Shaping a nanobody against a Sphingomonadaceae nuclease

The target was a nuclease from Sphingomonadaceae, possibly a single domain of the full protein. Its site comprised the end of a helix, the loop running from there to the C-terminus, and a second loop earlier in the chain. The binder was a 120-residue nanobody.

Target sequence: MAVAALAPSPGEGASDISCSSIFVVDGDTFRCDGKRIRLQGIDAPELDGHCRPGRQCTPGDPIASTDNLEGLMARGTTRCNQTDTDRYGRIVARCTSKGVDLSCEQVRSGHAVLRYAPISC

Starting nanobody: QVQLQESGGGLVQPGGSLRLSCTASESLSNIFVMGWYRQISGKERELVARIFLLVDRTDYSDSVKGRFTITRDNTKNTVYLQMNSLKRGDTAVYYCNAQVEISGVLYEIWGQGTQVTVSS

Predicted structure:
Amino acid sequence: MAVAALAPSPGEGASDISCSSIFVVDGDTFRCDGKRIRLQGIDAPELDGHCRPGRQCTPGDPIASTDNLEGLMARGTTRCNQTDTDRYGRIVARCTSKGVDLSCEQVRSGHAVLRYAPISC
Amino acid sequence: QVQLQESGGGLVQPGGSLRLSCTASESLSNIFVMGWYRQISGKERELVARIFLLVDRTDYSDSVKGRFTITRDNTKNTVYLQMNSLKRGDTAVYYCNAQVEISGVLYEIWGQGTQVTVSS
Repeated sequence: MAVAALAPSPGEGASDISCSSIFVVDGDTFRCDGKRIRLQGIDAPELDGHCRPGRQCTPGDPIASTDNLEGLMARGTTRCNQTDTDRYGRIVARCTSKGVDLSCEQVRSGHAVLRYAPISC
Repeated sequence: QVQLQESGGGLVQPGGSLRLSCTASESLSNIFVMGWYRQISGKERELVARIFLLVDRTDYSDSVKGRFTITRDNTKNTVYLQMNSLKRGDTAVYYCNAQVEISGVLYEIWGQGTQVTVSS
């Protein structure tokens, strides 16, 4: 059940996290006021050897993927709702910028692929 | 529901060739990416090759670059994987995979798998 991924908060429409300062790390990861946030449900391209041992890296163009995410986030304020904490302790979240869901748009534009479970757009 | 049907697997000697086919039950225009994964016995599924249908870009794993080619035929709703210079290490179940958006939800869809065995 997805309820465990949402912290209790006042009101269903409120975002957990609102970012004043953004630094895009790669096509599925950025820093929001210094905190690393990984976009839920997607994998963006990686350089070979920068993924788990015994697991294949996501191929593709990491620079183009990063640039696309930067472009999406430049449109307006990014707001995120944390859905999980990954096994490395990083925030996993669904994030929007100017009404556009960042996970969905990275997949639609060919700059990431869906990884784990279906995601709503 | 989009469904994927693979065909073309079989037994082949090292150095031989096979062509896999994957046919979608609906038009490829609704599919963002389509490709082939393989599962070597005892290991996790790994990407072999994929094609991003809206931007016409292909990715290959390093282990198959130069030997395998992915292509598409929109009129048949089909993606092909031409596998040349096959090696024993290519022995696996090959799965077709597609990512689609239906009613505002992005899904990953898998075929049933087809066995490729490279053996003397």

Nothing here was made or assayed, so every structure and binding effect is a computed prediction. Residues are numbered sequentially along each chain, without an antibody numbering scheme.

At the outset, the nanobody's CDR3 lay along target V113 to C121, CDR2 met target P59, G110 and V113, and CDR1 touched target R108. Each design was built on the best one so far, the incumbent, and compared with it. All mutations were in the binder.

1. The way I see it, M34→I + Q99→N + V105→K was a predicted gain for binding. In CDR3, the shorter N99 gave up target V113 but kept the hydrogen bond to the target's L114 backbone, while K105 settled against target P118, which valine had only grazed. Position 34 in CDR1 had no lasting contact either way. Binder F32, V33 and E108 also picked up target V107, V113 and R115, respectively. The fit may have tightened, though no single mutation could claim the credit. All three entered the incumbent.

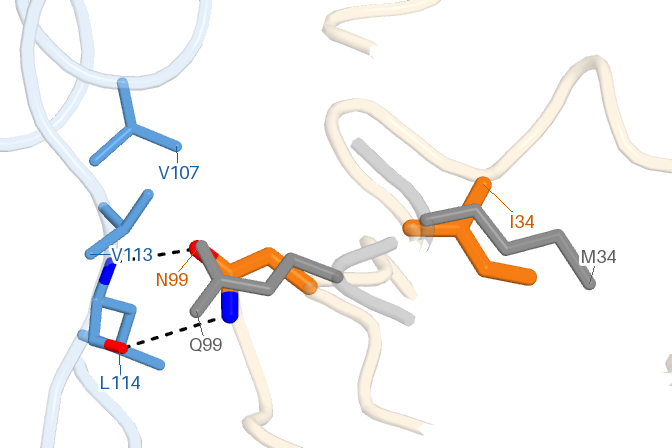
Q99→N and M34→I near target V107, V113 and L114, with old side chains in gray, new ones in orange and target residues in blue. These views use one predicted model apiece and draw its polar contacts as dashes; only those that persist from model to model count as bonds in the text.

2. For the R50→K + F52→Q + L106→F variant, predicted affinity declined sharply. In CDR2, K50 traded a hydrogen bond to the target's P59 backbone for contact with V113. Q52 bonded to the target's G110 backbone but left V113, and binder R57 lost its own bond to G110. In CDR3, F106 reached further, to target C104 and C121. Replacing an aromatic ring with an amide beside a valine plausibly hurt, but the causes could not be separated. The incumbent stayed.

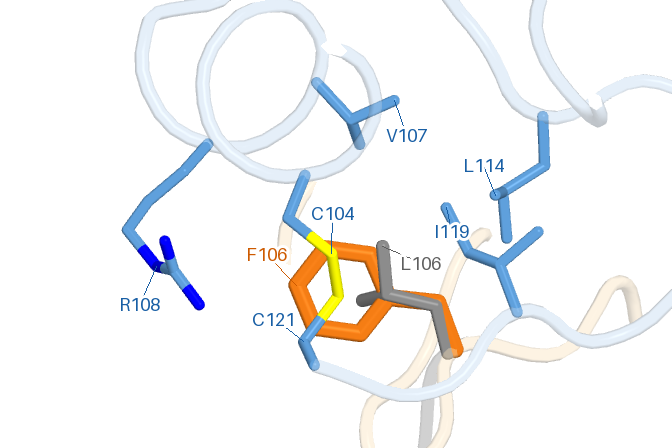
L106→F among target C104, V107, R108, L114, I119 and C121.

3. With R50→Q in place, the binder was predicted to outbind the incumbent. Arginine's hydrogen bond to the target's P59 backbone disappeared, and glutamine only brushed P59 and V113. Yet elsewhere in CDR2, F52 gained target A112, L54 gained R108 and V55 gained S109, although binder L106 slipped off target I119. I infer that a smaller, neutral residue let the loop seat better on this arginine-bearing surface. Q50 was carried forward.

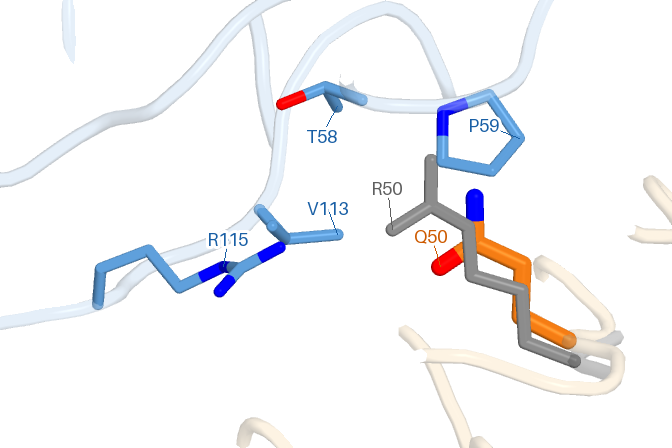
R50→Q beside target T58, P59, V113 and R115.

4. Carrying V33→I + D59→S, the binder was expected to attach much less firmly. In CDR1, I33 added target V107 to the existing V113 contact. In CDR2, aspartate had rested on target G60, whereas serine scarcely reached it, and binder F52 lost target A112. Crowding at 33 or a looser hold at 59 might have been responsible. Neither mutation was kept.

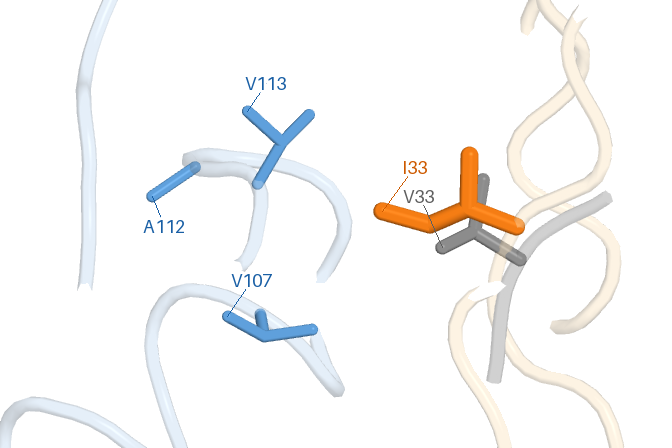
V33→I with target V107, A112 and V113.

5. Next came N99→F + E101→D, which greatly weakened predicted affinity. N99 had nestled against target V107 and L114, bonding to the latter's backbone, and E101 had formed a salt bridge with target R108. The variant could not be placed reliably, so its contacts were unknown. Phenylalanine has no side-chain hydrogen-bonding group and may have been too bulky here. The incumbent held.

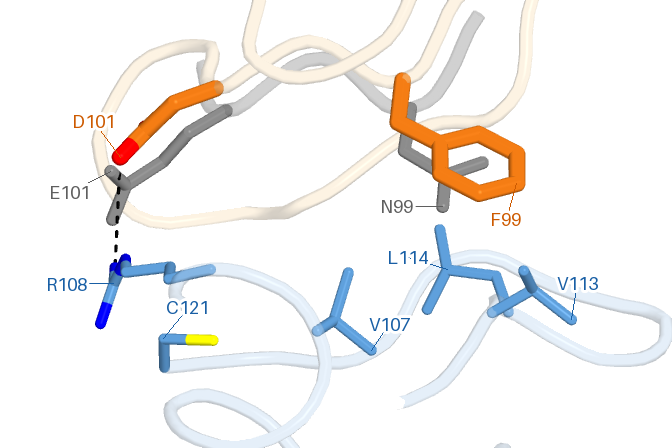
N99→F and E101→D near target V107, R108, V113, L114 and C121.

6. Judged against the incumbent, D59→N + N99→G + E108→L conferred greatly diminished binding in the model. N59 touched target P59 as well as G60, but G99 lost asparagine's packing and its hydrogen bond to target L114. In CDR3, L108 lay against target L114, where glutamate had met R115. Binder F32, V33 and F52 also shed contacts. Stripping polar partners from this target loop probably cost more than the new packing returned, and the design was dropped.

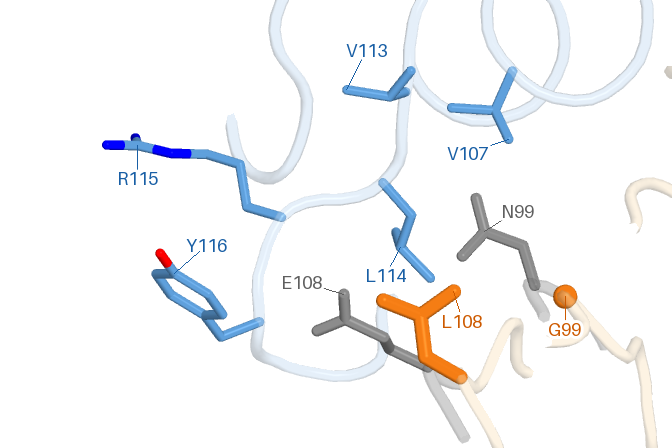
E108→L and N99→G alongside target V107, V113, L114, R115 and Y116.

7. As I read the prediction, L106→V was a loss for binding. Valine retained the backbone-to-backbone hydrogen bond with target I119 and the contact with L114, but no longer reached V107. Binder F52 also left target A112. Since this mutation came alone, it suggested that the hydrophobic patch needed more length than valine offered. Leucine stayed.

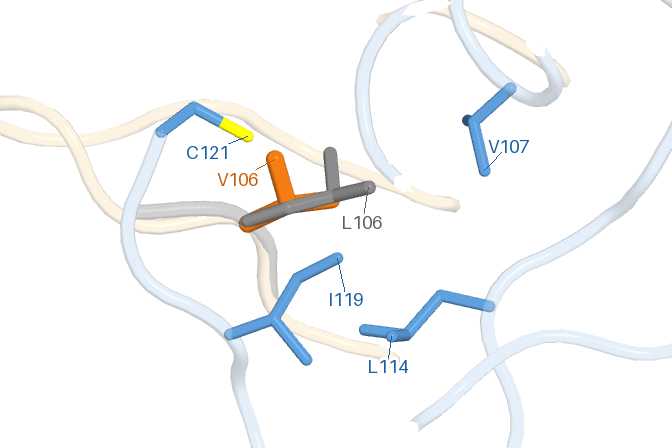
L106→V facing target V107, L114, I119 and C121.

8. For the V55→D + N99→Y variant, computed affinity fell steeply. V55 in CDR2 had leaned on target S109 and N99 had bonded to the target's L114 backbone, but no trustworthy arrangement emerged for their replacements. A second aromatic at 99 again pointed to limited room, though a charge beside the helix end could also have contributed. Both were discarded.

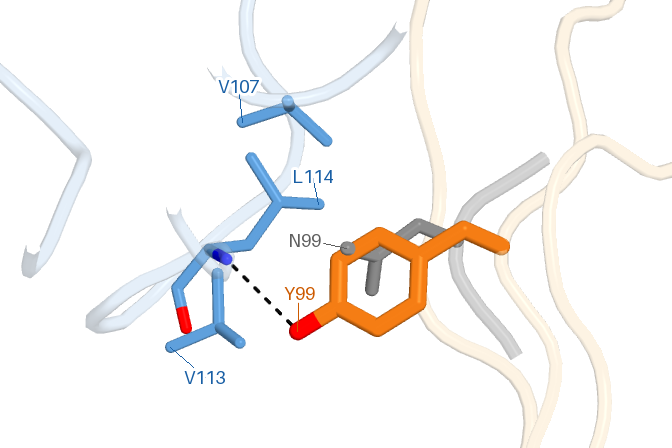
N99→Y near target V107, V113 and L114.

9. With R57→Y + N99→G + L106→E in place, the binder was predicted to fall far short of the incumbent. The model left its position unresolved. The original residues at 57 and 99 had bonded to the target backbone at G110 and L114, and L106 had covered target V107 and L114. Burying a carboxylate on that greasy patch would be costly, although any of the mutations could have done damage. The incumbent remained.

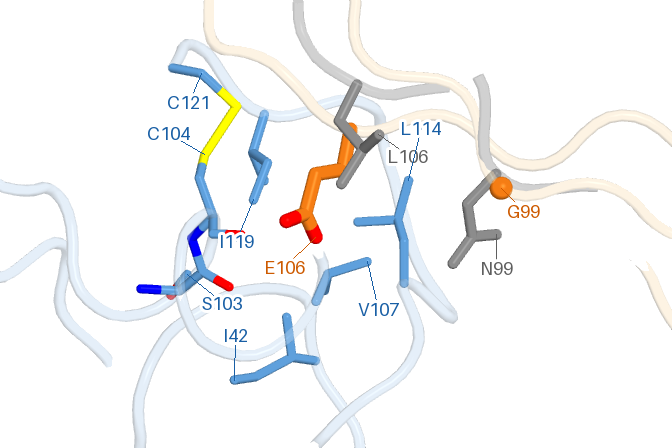
L106→E and N99→G, with the variant overlaid on the earlier design's pose, near target I42, S103, C104, V107, L114, I119 and C121.

10. Carrying D59→K + G104→T, the binder was expected to attach less firmly. K59 stayed on target G60 and added a hydrogen bond to the G110 backbone, while T104 in CDR3 preserved the backbone pairing with target C121. Binder L106 regained target I119 and F52 lost A112. These contacts did not explain the decline, and the pair was set aside.

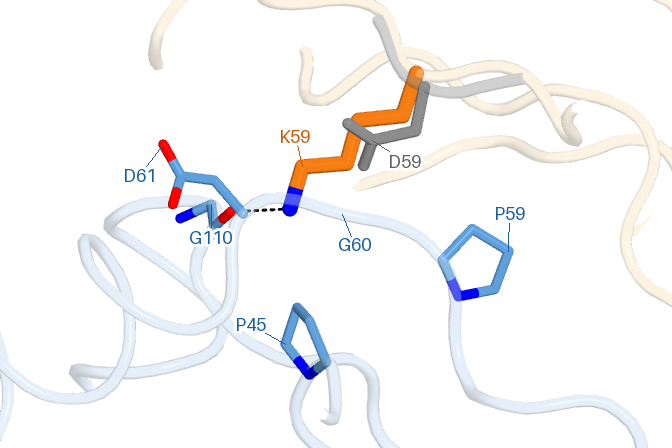
D59→K with target P45, P59, G60, D61 and G110.

11. Then came L54→Y + L106→I, which left predicted affinity about as it was. Y54 barely met target R108, where leucine had packed, and binder F52 and V55 lost target A112 and S109. However, I106 held target V107, L114 and the I119 backbone bond, and extended to C104 and C121. Isoleucine seemed a workable substitute, perhaps offsetting a looser CDR2. The incumbent kept its place.

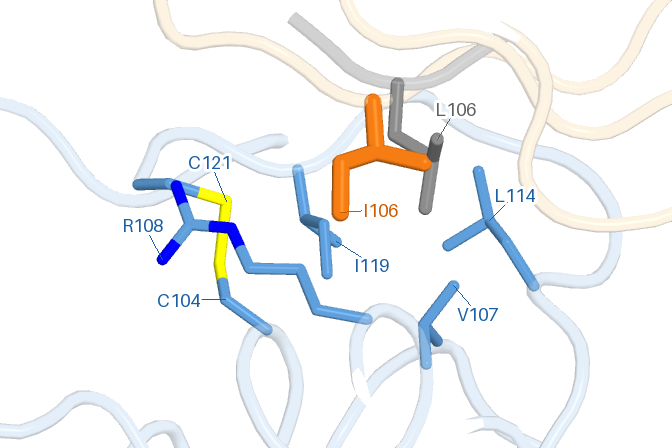
L106→I among target C104, V107, R108, L114, I119 and C121.

12. Judged against the incumbent, L54→F + L106→A conferred weaker modelled binding. F54 only skimmed target R108, as tyrosine had. Like valine, A106 kept target L114 and the I119 backbone bond but lost V107. Framework L47 also lost its backbone hydrogen bond to target Q56. The result fitted an underfilled patch at 106, without excluding a cost at 54. Neither mutation was retained.

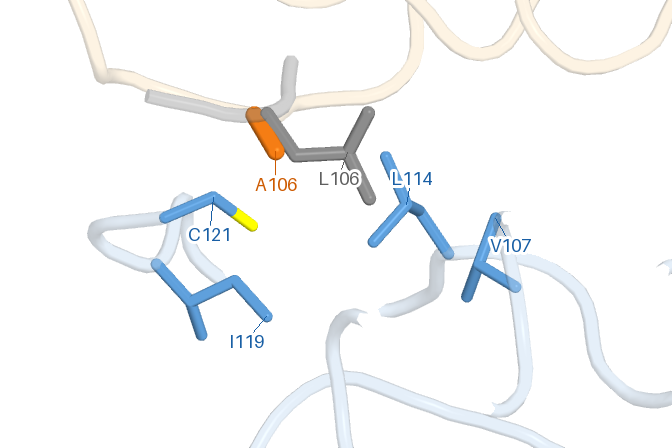
L106→A facing target V107, L114, I119 and C121.

13. To my eye, F52→L + L54→W + D59→T was a large predicted loss for binding. F52 had spanned target G110, A112 and V113, while L54 met R108 and D59 met G60. With all three CDR2 residues changed, the model found no convincing fit. Both designs lacking F52 had now fared badly, hinting that its flat ring suited this stretch, though neither isolated it. The incumbent stood.

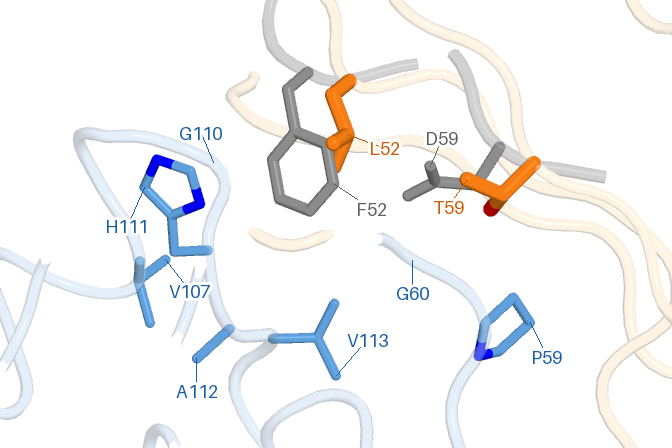
F52→L and D59→T near target P59, G60, V107 and G110 through V113.

14. For the F32→L + E101→L variant, predicted affinity improved. L32 in CDR1 touched target V107 and R108, just as phenylalanine had. L101 exchanged the salt bridge to target R108 for packing against C121, and binder D59, K105 and L106 gained target P59, P118 and I119, respectively. An exposed salt bridge competes with water, so nonpolar contact near the target's C-terminus may have been worth more. This design became the incumbent.

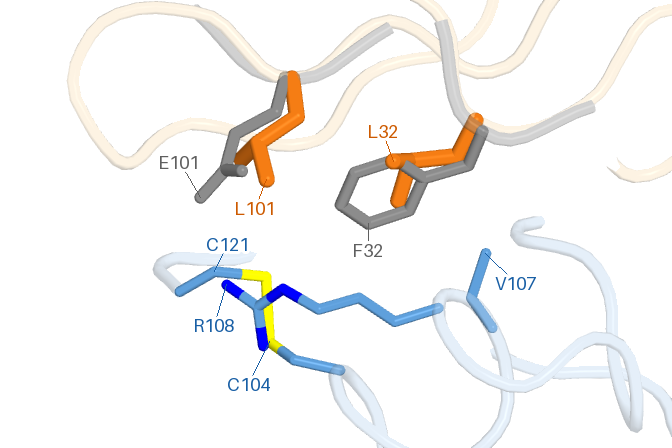
F32→L and E101→L with target C104, V107, R108 and C121.

15. With L32→F + L54→K in place, the binder was predicted to roughly match the incumbent. F32 met target V107 and R108 as before, and K54 stayed against R108, presumably through its hydrocarbon stem. Binder N99 gained target V107, while D59 and K105 lost P59 and P118. Restoring phenylalanine at no evident cost hinted that L101 had driven the previous gain, though K54 clouded the comparison. L32 and L54 were kept.

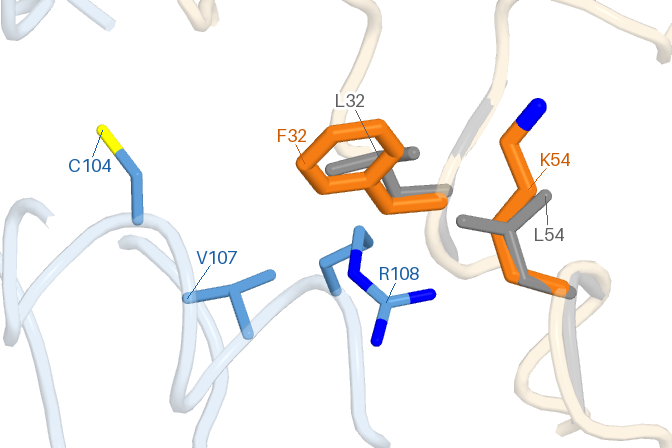
L32→F and L54→K beside target C104, V107 and R108.

16. Carrying R57→T + G104→D, the binder was expected to attach about as firmly. T57 lost arginine's hydrogen bond to the target's G110 backbone, so that bond appeared dispensable. D104 retained the pairing with target C121, which used the main chain and survived every side chain tried there. The incumbent was unchanged.

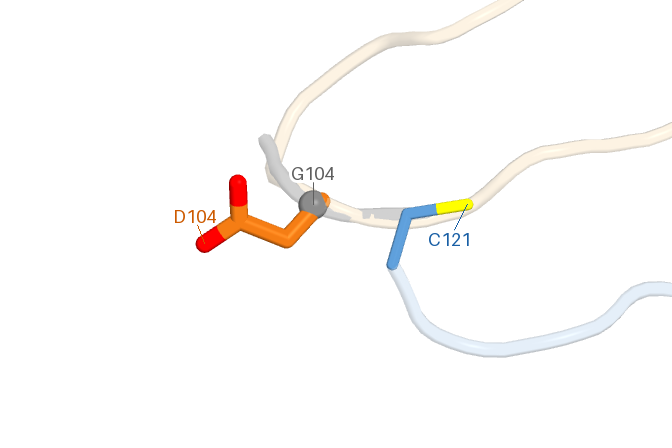
G104→D next to target C121.

The overall best was design 14, which carried F32→L + M34→I + R50→Q + Q99→N + E101→L + V105→K. It was predicted to bind far better than the starting nanobody, with a confidently modelled interface.

Final nanobody: QVQLQESGGGLVQPGGSLRLSCTASESLSNILVIGWYRQISGKERELVAQIFLLVDRTDYSDSVKGRFTITRDNTKNTVYLQMNSLKRGDTAVYYCNANVLISGKLYEIWGQGTQVTVSS

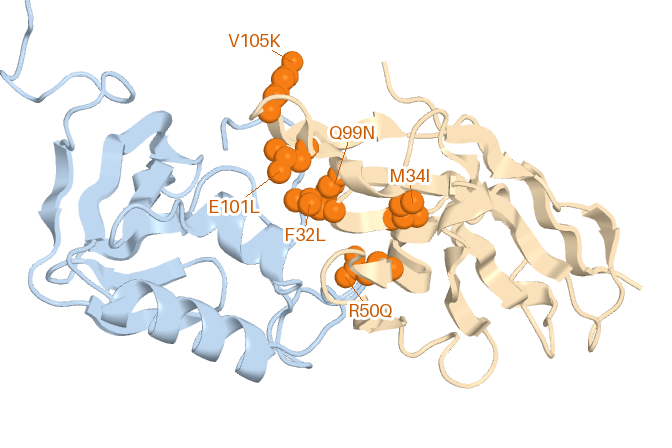
The whole final complex, with the target in pale blue, the binder in pale orange and side chains that differ from the start as orange spheres.

So what did this target want? The predictions favored a CDR3 laid along its C-terminal loop, with binder 104 and 106 pairing backbone to backbone with target C121 and I119. They favored leucine, or possibly isoleucine, at 106 to cover target V107 and L114, a compact amide at 99 to bond to the L114 backbone, and probably leucine at 101 against C121. In CDR2, they preferred glutamine to arginine at 50, and the best designs kept F52 across target G110, A112 and V113.

Around that core, binder L32 and V33 met target V107, R108 and V113, and K105 and Y107 flanked target P118. Binder Y37 and E108 engaged target R115, while framework E44, E46 and L47 held the target's R55 to P59 loop. Binder positions 32, 54, 57 and 104 seemed to allow some latitude.

The predictions argued most directly against shortening 106. With less certainty, because the mutations came in groups, they also disfavored a charge there, glycine or aromatics at 99, and replacing F52 or D59. Close, well-sized packing generally appeared to matter more than preserving every hydrogen bond or salt bridge.